Designing an antibody against a short chain dehydrogenase-like protein

The target is a short chain dehydrogenase-like proteobacteria domain-containing protein from Erythrobacteraceae: MGEARHVDWECQRDLPQGALNAHTFFVSQMLPIVREAIEDAACLSLTVALPPAGSDHDGWRKSLAGDLARTYAPKRVNIAGGEPGAALDRVLDYLKDAPGVTGHYVQAHD

The starting antibody Fv, numbered sequentially along each chain: VH: EVQLVQSGAEVKKPGASVKVSCKASGFSFTSGLFHWVRQRPGQGLEWIGWINVENGDTMFDPKFQGKARITVDASISTAYLELSRLRSDDTAVYYCSRLLSRYWGQGTLVTVSS VL: AVVMTQTPLSLPVTLGQPASISCKSSQSPLQSNYNQIVNWFQQRPGQSPKRLIYLIKNLTSGVPDRFSGSGSGTDFTLKISRVEAEDLGVYYCWQLLDLRATFGQGTKLEIK

Predicted starting complex, target first:
Amino acid sequence: MGEARHVDWECQRDLPQGALNAHTFFVSQMLPIVREAIEDAACLSLTVALPPAGSDHDGWRKSLAGDLARTYAPKRVNIAGGEPGAALDRVLDYLKDAPGVTGHYVQAHD
Amino acid sequence: EVQLVQSGAEVKKPGASVKVSCKASGFSFTSGLFHWVRQRPGQGLEWIGWINVENGDTMFDPKFQGKARITVDASISTAYLELSRLRSDDTAVYYCSRLLSRYWGQGTLVTVSS
Amino acid sequence: AVVMTQTPLSLPVTLGQPASISCKSSQSPLQSNYNQIVNWFQQRPGQSPKRLIYLIKNLTSGVPDRFSGSGSGTDFTLKISRVEAEDLGVYYCWQLLDLRATFGQGTKLEIK
């Protein structure tokens, strides 16, 4: 059995309303866990899945994905967005095995 | 190589206090949580509390509030658990853990006997 | 206080057969201002706990892929697709929610 090299972390709740409040929640509640997971030497890539949000959240989600990817290069870090279900699962499966794909915010549709 | 090395076994009388250490090595980071966990003989795991290495914030299970104190010395990457007013039912193995509990100390047996 | 209820508490199993352990939280993460973390641990007698699964479904490196984790909300499951002799021991679910952690009671996996 080989070692697990990819981490998926799906957020289990809605984020607070408003882009500033949601960004604050991520930094305070999720980012420390993301860091602990990605800093494990066995982890080569990580995707955080967030619930769907309006386009006013795109800025902070994209910027955070980029900052994490640059900080932890050559490990890959991406953020996915979407409702739990098949569409999100397809995005997560794509990001898991996509060499060179890092620093992106990818939204699931359907 | 990440290691968590705990201090040695302790024998205490009821009413005494004990302080257990957990030294982390093999990684260099200034954030994350040290967790302390208890396991009494023949029983399951009980979470005691955590300390945030970066800022010293702590949180405890309510049954340990006021009984347990958790501190950290970041300069030597060491966390401490202090238990006060020990009773015989505090006899247990005490563990520390780190990195989303990826790594665990070897355990410290604290025996409280009259 | 949050309670994690494991079922079953004792799980006799035949080698080579699947096993499934359920864990239910008394509190939904939808009613929390904090995010939910769920891990699974294995403990053999006289040893420290070993993390098997973290963040609901991610295998810890070195853990065989016959282990899997799933779940959401208040319901979580650990599965072993084919039990081997080395899998015997006690399994715990664990949740961090509202800044506090809670272990389940443990499930002892043993050979019939």

Every structure and binding effect described here is a computed prediction, not a measurement.

1. The first round tries light-chain Pro29Tyr/Lys57Thr. Pro29 rests against the target's Gln12, while Lys57, in CDR-L2, forms salt bridges with its Asp8 and Glu10. Relative to the starting design, the pair makes a much poorer predicted binder and is dropped. Tyr29 hydrogen-bonds to target Gln12 and reaches Arg13, but Thr57 has no lasting contact. The new bonds probably cannot repay the lost charge pairing.

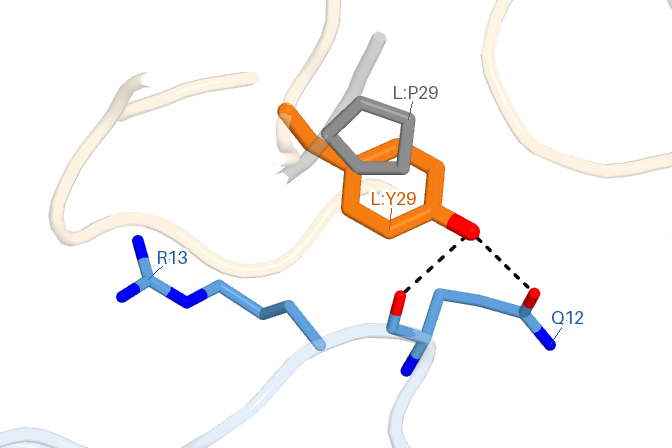
Light-chain Pro29Tyr beside target Gln12 and Arg13, with the old side chain gray, the new one orange and target residues blue. Here and below, any dashes link polar atoms that lie close in one sampled model; some don't hold up in repeat predictions, and the text doesn't count them.

2. Light-chain Ser32Lys/Asn35Ile changes CDR-L1, where Ser32 makes a backbone hydrogen bond to target Arg13 and Asn35 lies against target Phe25 and Met30. The variant shows a gain in predicted affinity and becomes the running best. Lys32 keeps the backbone bond, and Ile35 adds the target's Trp9, Arg13 and Gln29 to its contacts. A hydrophobic side chain plausibly suits this partly greasy patch better than an amide, though either mutation could contribute.

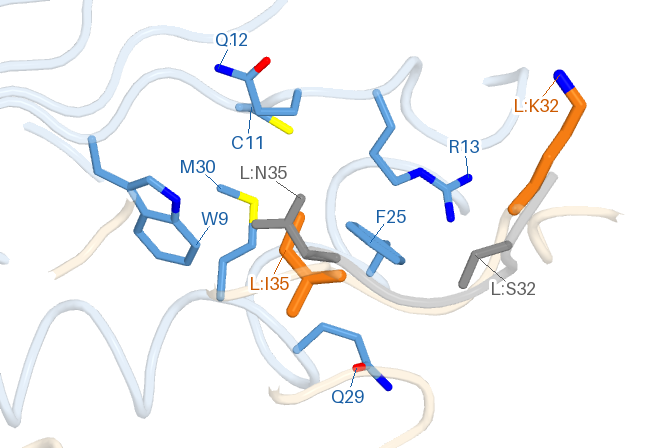
Light-chain Ser32Lys/Asn35Ile with target Trp9, Arg13, Phe25, Gln29 and Met30.

3. Next is light-chain Leu55Met, at a CDR-L2 residue that sits against target Trp9. The modelled hold loosens, so leucine stays. Met55 still meets that tryptophan, but CDR-L1 loses backbone hydrogen bonds to target Arg13 and Gln29. Leucine's compact, branched shape may seat the light chain better than flexible methionine does.

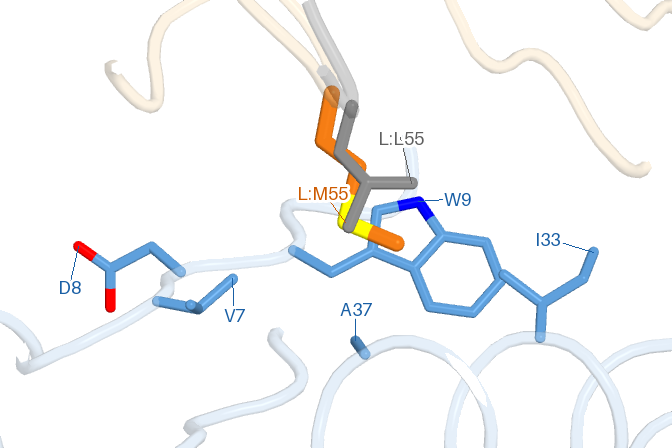
Light-chain Leu55Met among target Val7, Trp9, Ile33 and Ala37.

4. Heavy-chain Ser31Glu comes with light-chain Lys57Gly. Ser31, in CDR-H1, only grazes target Arg35 and Glu39, and Lys57 pairs with target Glu10. Together they make a far weaker predicted binder than the running best and are discarded. Glu31 gains a salt bridge to target Arg35 but sits near the like charge of Glu39, while Gly57 loses touch with the target. Both repulsion and the missing lysine could be costly.

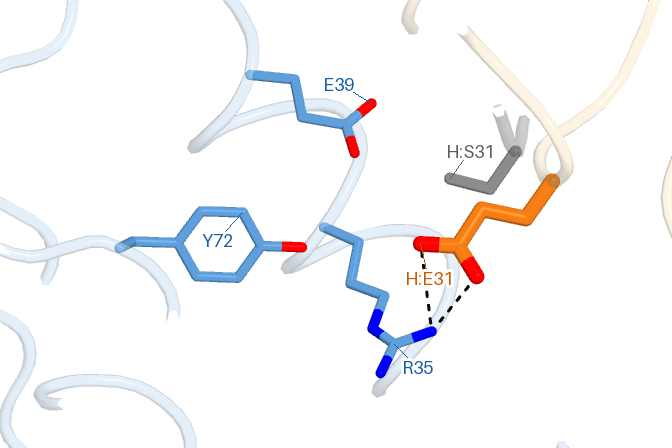
Heavy-chain Ser31Glu near target Arg35, Glu39 and Tyr72.

5. Light-chain Ile37Met/Lys57His alters a CDR-L1 contact with target Trp9 and Ile33, along with the salt bridge to target Glu10. Computed affinity falls sharply, and neither mutation is kept. The pose shifts, Met37 retains only target Ile33, and His57, probably mostly uncharged, finds no stable partner. Three poor variants now share the loss of Lys57, which suggests its charge matters, although it is never changed alone.

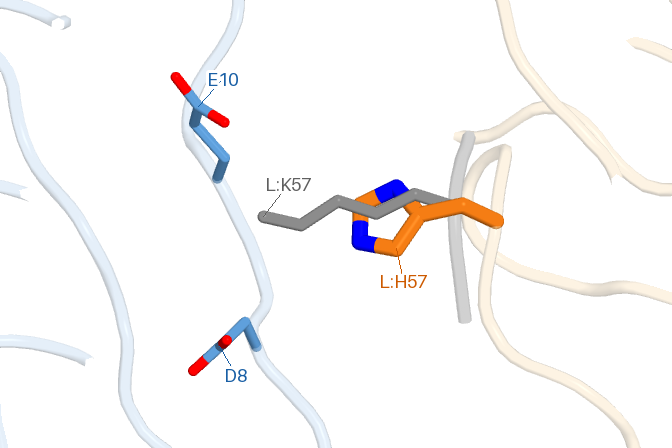
Light-chain Lys57His with target Asp8 and Glu10.

6. In light-chain Tyr34Arg/Tyr54Glu, the first tyrosine makes a backbone hydrogen bond to target Arg13, and the second, a framework residue, leans on target Val7. The predicted grip is much looser, and both tyrosines stay. No reliable bound arrangement emerges, so there are no new contacts to read. Putting charges next to an arginine and a hydrophobic valine may be unfavorable.

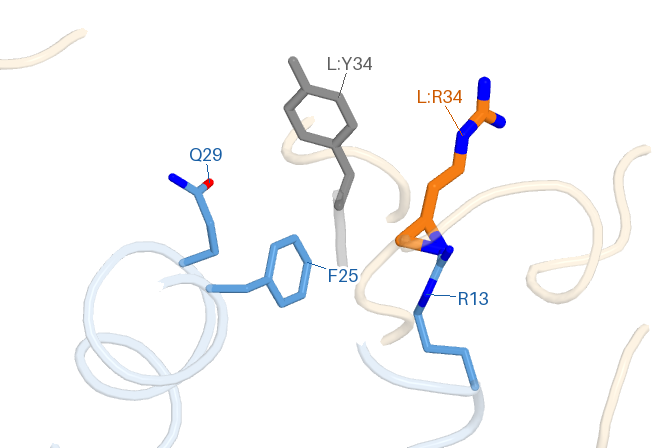
Light-chain Tyr34Arg with target Arg13, Phe25 and Gln29.

7. This round combines heavy-chain Leu99Asn, at a CDR-H3 residue that brushes target Glu36, with light-chain Tyr34Phe, at the position backbone-bonded to target Arg13. The result is predicted to bind far more poorly than the running best and is set aside. Again the complex cannot be placed with confidence. The old contacts do not explain this, since phenylalanine could make the same backbone bond.

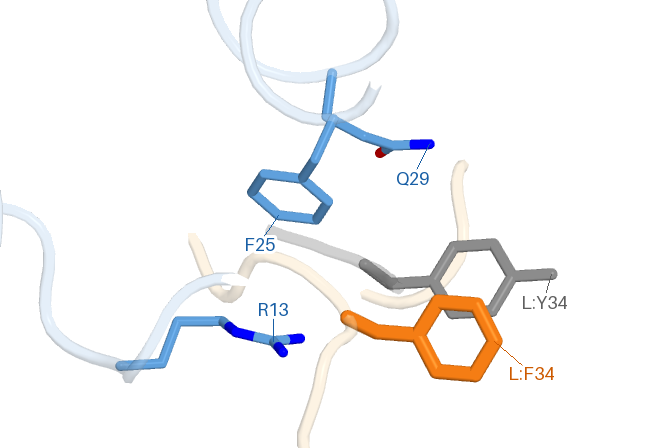
Light-chain Tyr34Phe laid onto the earlier design's pose, near target Arg13, Phe25 and Gln29.

8. Light-chain Ile56Leu moves a branch point in a CDR-L2 side chain that presses on target Gln12. Predicted affinity rises, making this the running best. Leu56 hardly reaches that glutamine. Light-chain Gln36 now meets target Arg13, while CDR-L1 gives up two backbone bonds and Ile35's contact with target Trp9. These contacts offer no clear explanation for the gain.

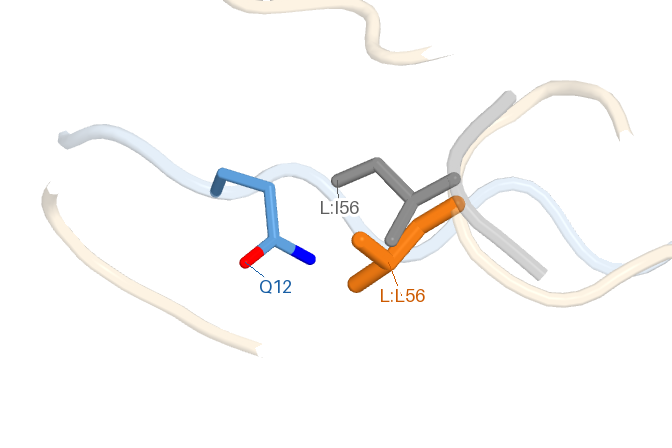
Light-chain Ile56Leu beside target Gln12.

9. Light-chain Ile35Gln replaces a side chain now nestled against target Phe25, Gln29, Met30 and Ile33. The modelled hold is looser, so isoleucine remains. Gln35 touches only target Trp9 and Gln29, leaving the phenylalanine, methionine and isoleucine behind. This single mutation supports the inference from round 2 that the site prefers a hydrophobic residue to an amide.

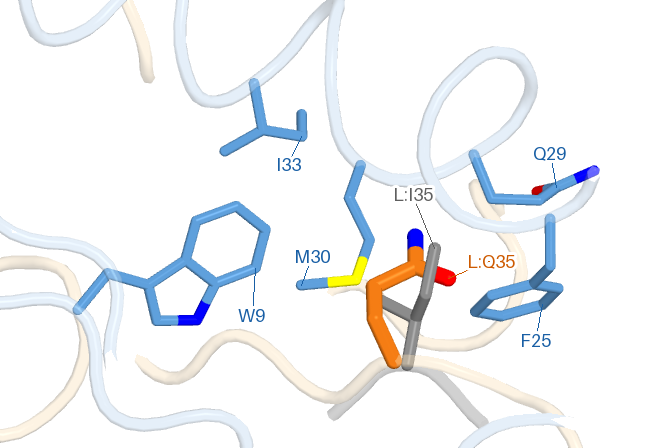
Light-chain Ile35Gln with target Trp9, Phe25, Gln29, Met30 and Ile33.

10. Heavy-chain Ser28Thr/Gly32Leu changes two CDR-H1 residues that skim target Glu39 and Glu36, respectively. The variant is a roughly equivalent predicted binder, and the running best stands. Thr28 makes no consistent contact, and Leu32 only grazes the two glutamates. Heavy-chain Phe29 picks up target Glu39 and Tyr72, but heavy-chain Arg98 loses a salt bridge to target Glu36, so gains and losses may cancel.

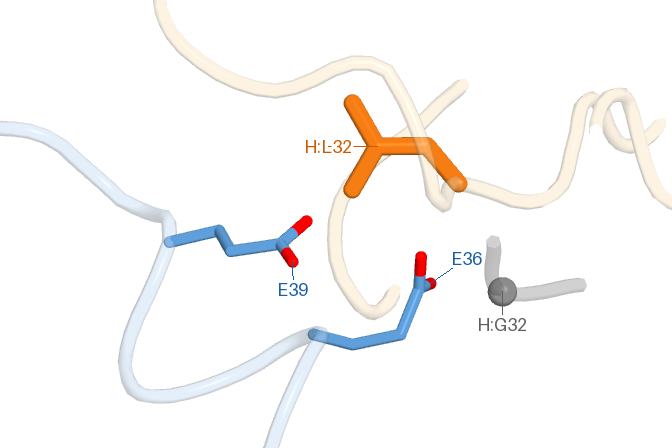
Heavy-chain Gly32Leu near target Glu36 and Glu39.

11. Light-chain Leu55Trp puts a large ring system where leucine meets target Trp9. The prediction is a large loss of affinity, and the mutation is dropped. Trp55 actually touches more of the target: Val7, Trp9, Ile33, Ala37 and Leu46. The light-chain framework also makes new contacts near the target's N-terminus. The bulk may force a less favorable fit, and a wider footprint need not mean a better one.

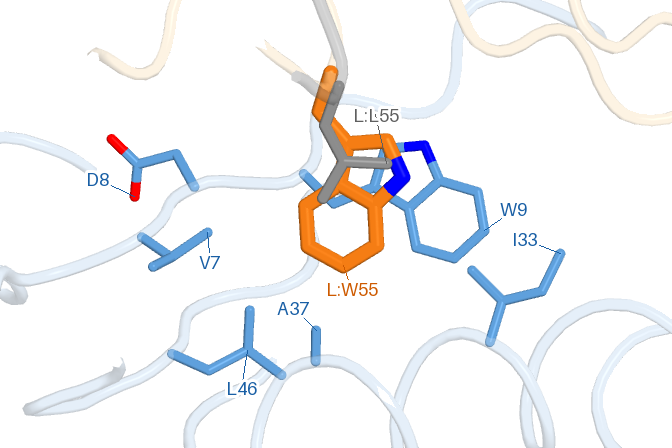
Light-chain Leu55Trp among target Val7, Trp9, Ile33, Ala37 and Leu46.

12. Heavy-chain Leu33Met is paired with light-chain Asn33Glu. Leu33 makes a backbone hydrogen bond to target Glu36, and Asn33 is just within reach of target Asp14. The computed hold is about as tight as before, so neither is carried forward. Met33 preserves the bond, as expected for one made through the main chain, and Glu33 brushes target Arg13 without forming a salt bridge.

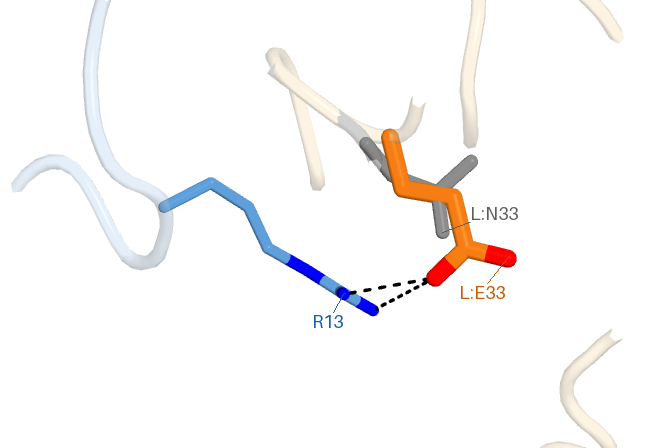
Light-chain Asn33Glu near target Arg13.

13. Heavy-chain Leu100Trp and light-chain Leu55Tyr enlarge two leucines. The first, in CDR-H3, lies along the target helix at Ile33, Glu36 and Ala37, and the second contacts target Trp9. The variant is a much poorer predicted binder than the running best and is not kept. It yields no trustworthy pose. Crowding is a plausible cause, consistent with round 11, but the two mutations cannot be separated.

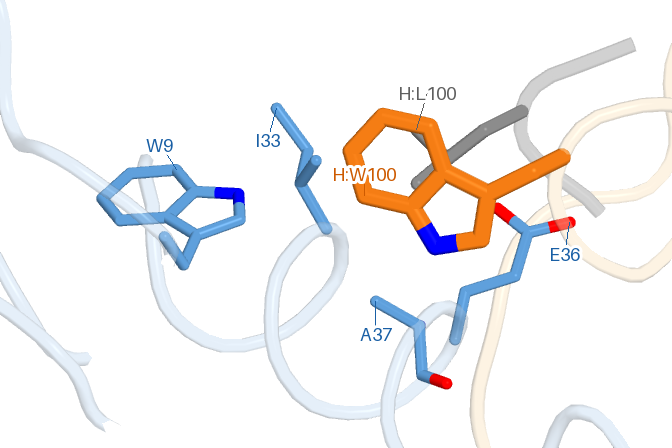
Heavy-chain Leu100Trp with target Trp9, Ile33, Glu36 and Ala37.

14. Heavy-chain Ser31Ile/Leu33Tyr revisits CDR-H1, where Ser31 has only glancing contact with target Arg35 and Glu39, and Leu33 is backbone-bonded to target Glu36. Predicted affinity improves, and this becomes the running best. Ile31 lies against all three of those target residues, while Tyr33 keeps the bond and adds target Pro32. Heavy-chain Arg98 loses its salt bridge to target Glu36. Fuller packing along the helix probably outweighs that, with isoleucine covering the charged side chains' carbon stems and the aromatic ring suiting proline.

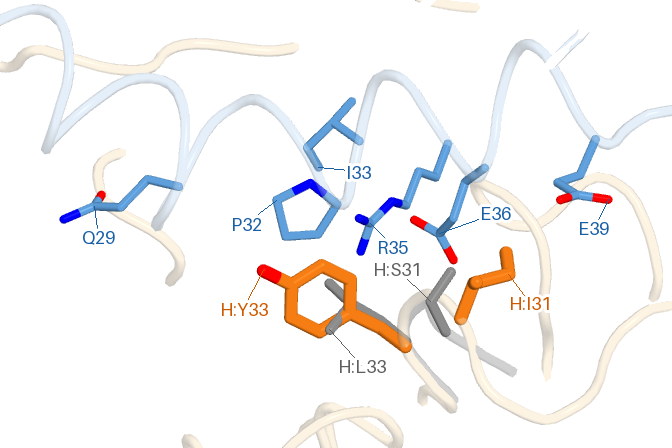
Heavy-chain Ser31Ile/Leu33Tyr along target Pro32, Arg35, Glu36 and Glu39.

15. Light-chain Tyr34Gly/Gln36Pro alters CDR-L1, where Tyr34 now rests on target Leu15, Pro16 and Phe25, and Gln36 hydrogen-bonds to target Arg13. The modelled hold loosens, and the running best is unchanged. Gly34 makes a backbone bond to that arginine but has no ring to pack, and Pro36 loses steady contact. The lost side-chain interactions are a likely cost, and the loop's shape may also change.

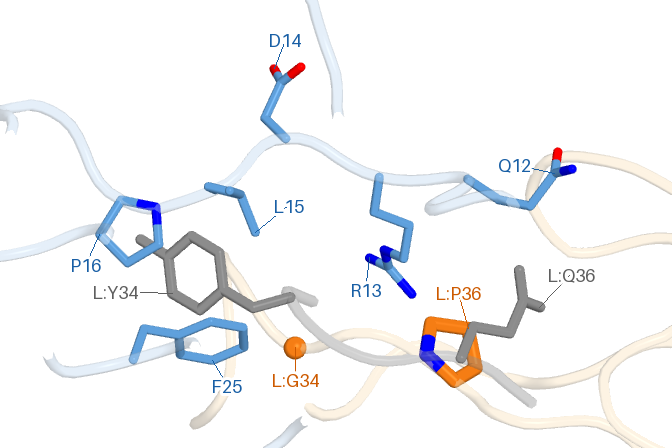
Light-chain Tyr34Gly/Gln36Pro with target Arg13, Leu15, Pro16 and Phe25.

16. Heavy-chain Tyr33Phe comes with light-chain Leu55Glu. Tyr33 contacts target Pro32 and Glu36, and Leu55 sits against target Trp9. The pair is predicted to bind far more weakly and is discarded. No dependable pose results. An acid in a hydrophobic site near target Asp8 and Glu10 seems a likelier cause than the missing hydroxyl, though neither is tested alone.

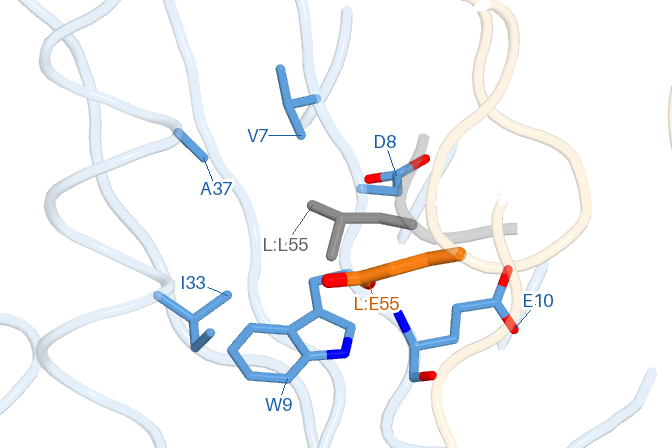
Light-chain Leu55Glu laid onto the earlier design's pose, among target Val7, Asp8, Trp9, Glu10 and Ile33.

The best design is the one from round 14, carrying light-chain Ser32Lys/Asn35Ile/Ile56Leu and heavy-chain Ser31Ile/Leu33Tyr. It has a confidently modelled interface and is predicted to bind far better than the start: VH: EVQLVQSGAEVKKPGASVKVSCKASGFSFTIGYFHWVRQRPGQGLEWIGWINVENGDTMFDPKFQGKARITVDASISTAYLELSRLRSDDTAVYYCSRLLSRYWGQGTLVTVSS VL: AVVMTQTPLSLPVTLGQPASISCKSSQSPLQKNYIQIVNWFQQRPGQSPKRLIYLLKNLTSGVPDRFSGSGSGTDFTLKISRVEAEDLGVYYCWQLLDLRATFGQGTKLEIK

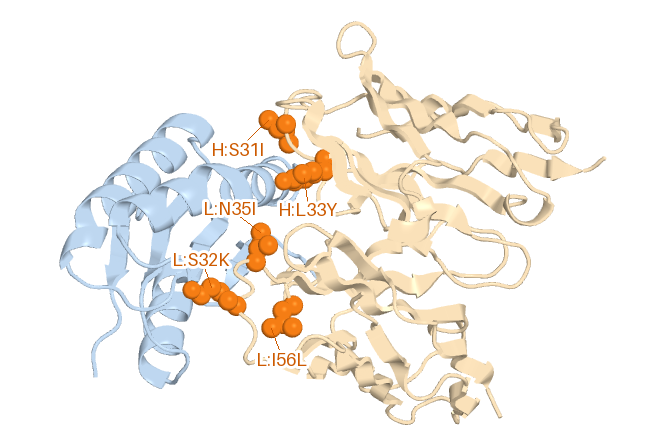
The final complex, with the target pale blue, the binder pale orange and side chains that differ from the start as orange spheres.

The predictions favor medium-sized hydrophobic side chains around the target's Trp9 and Ile33, supplied by light-chain Ile35, Ile37 and Leu55 and heavy-chain Leu100. At the edges, the favored design pairs light-chain Lys57 with target Glu10, heavy-chain Arg102 with target Asp40, and heavy-chain Glu54 with target Arg35. It covers the target helix from Pro32 to Glu39 with heavy-chain Ile31 and Tyr33. On the light chain, it keeps Tyr34 against target Leu15, Pro16 and Phe25, polar Gln36 at target Arg13, and Tyr54 on target Val7, and it prefers leucine to isoleucine at position 56.

The clearest things to avoid, by these predictions, are replacing light-chain Leu55, even with another hydrophobic residue, and putting an amide at light-chain position 35. Variants that replace light-chain Lys57 or Tyr34 also fare consistently worse, though always alongside a second mutation. Throughout, a close fit and matched charges appear to count for more than simply touching more of the target.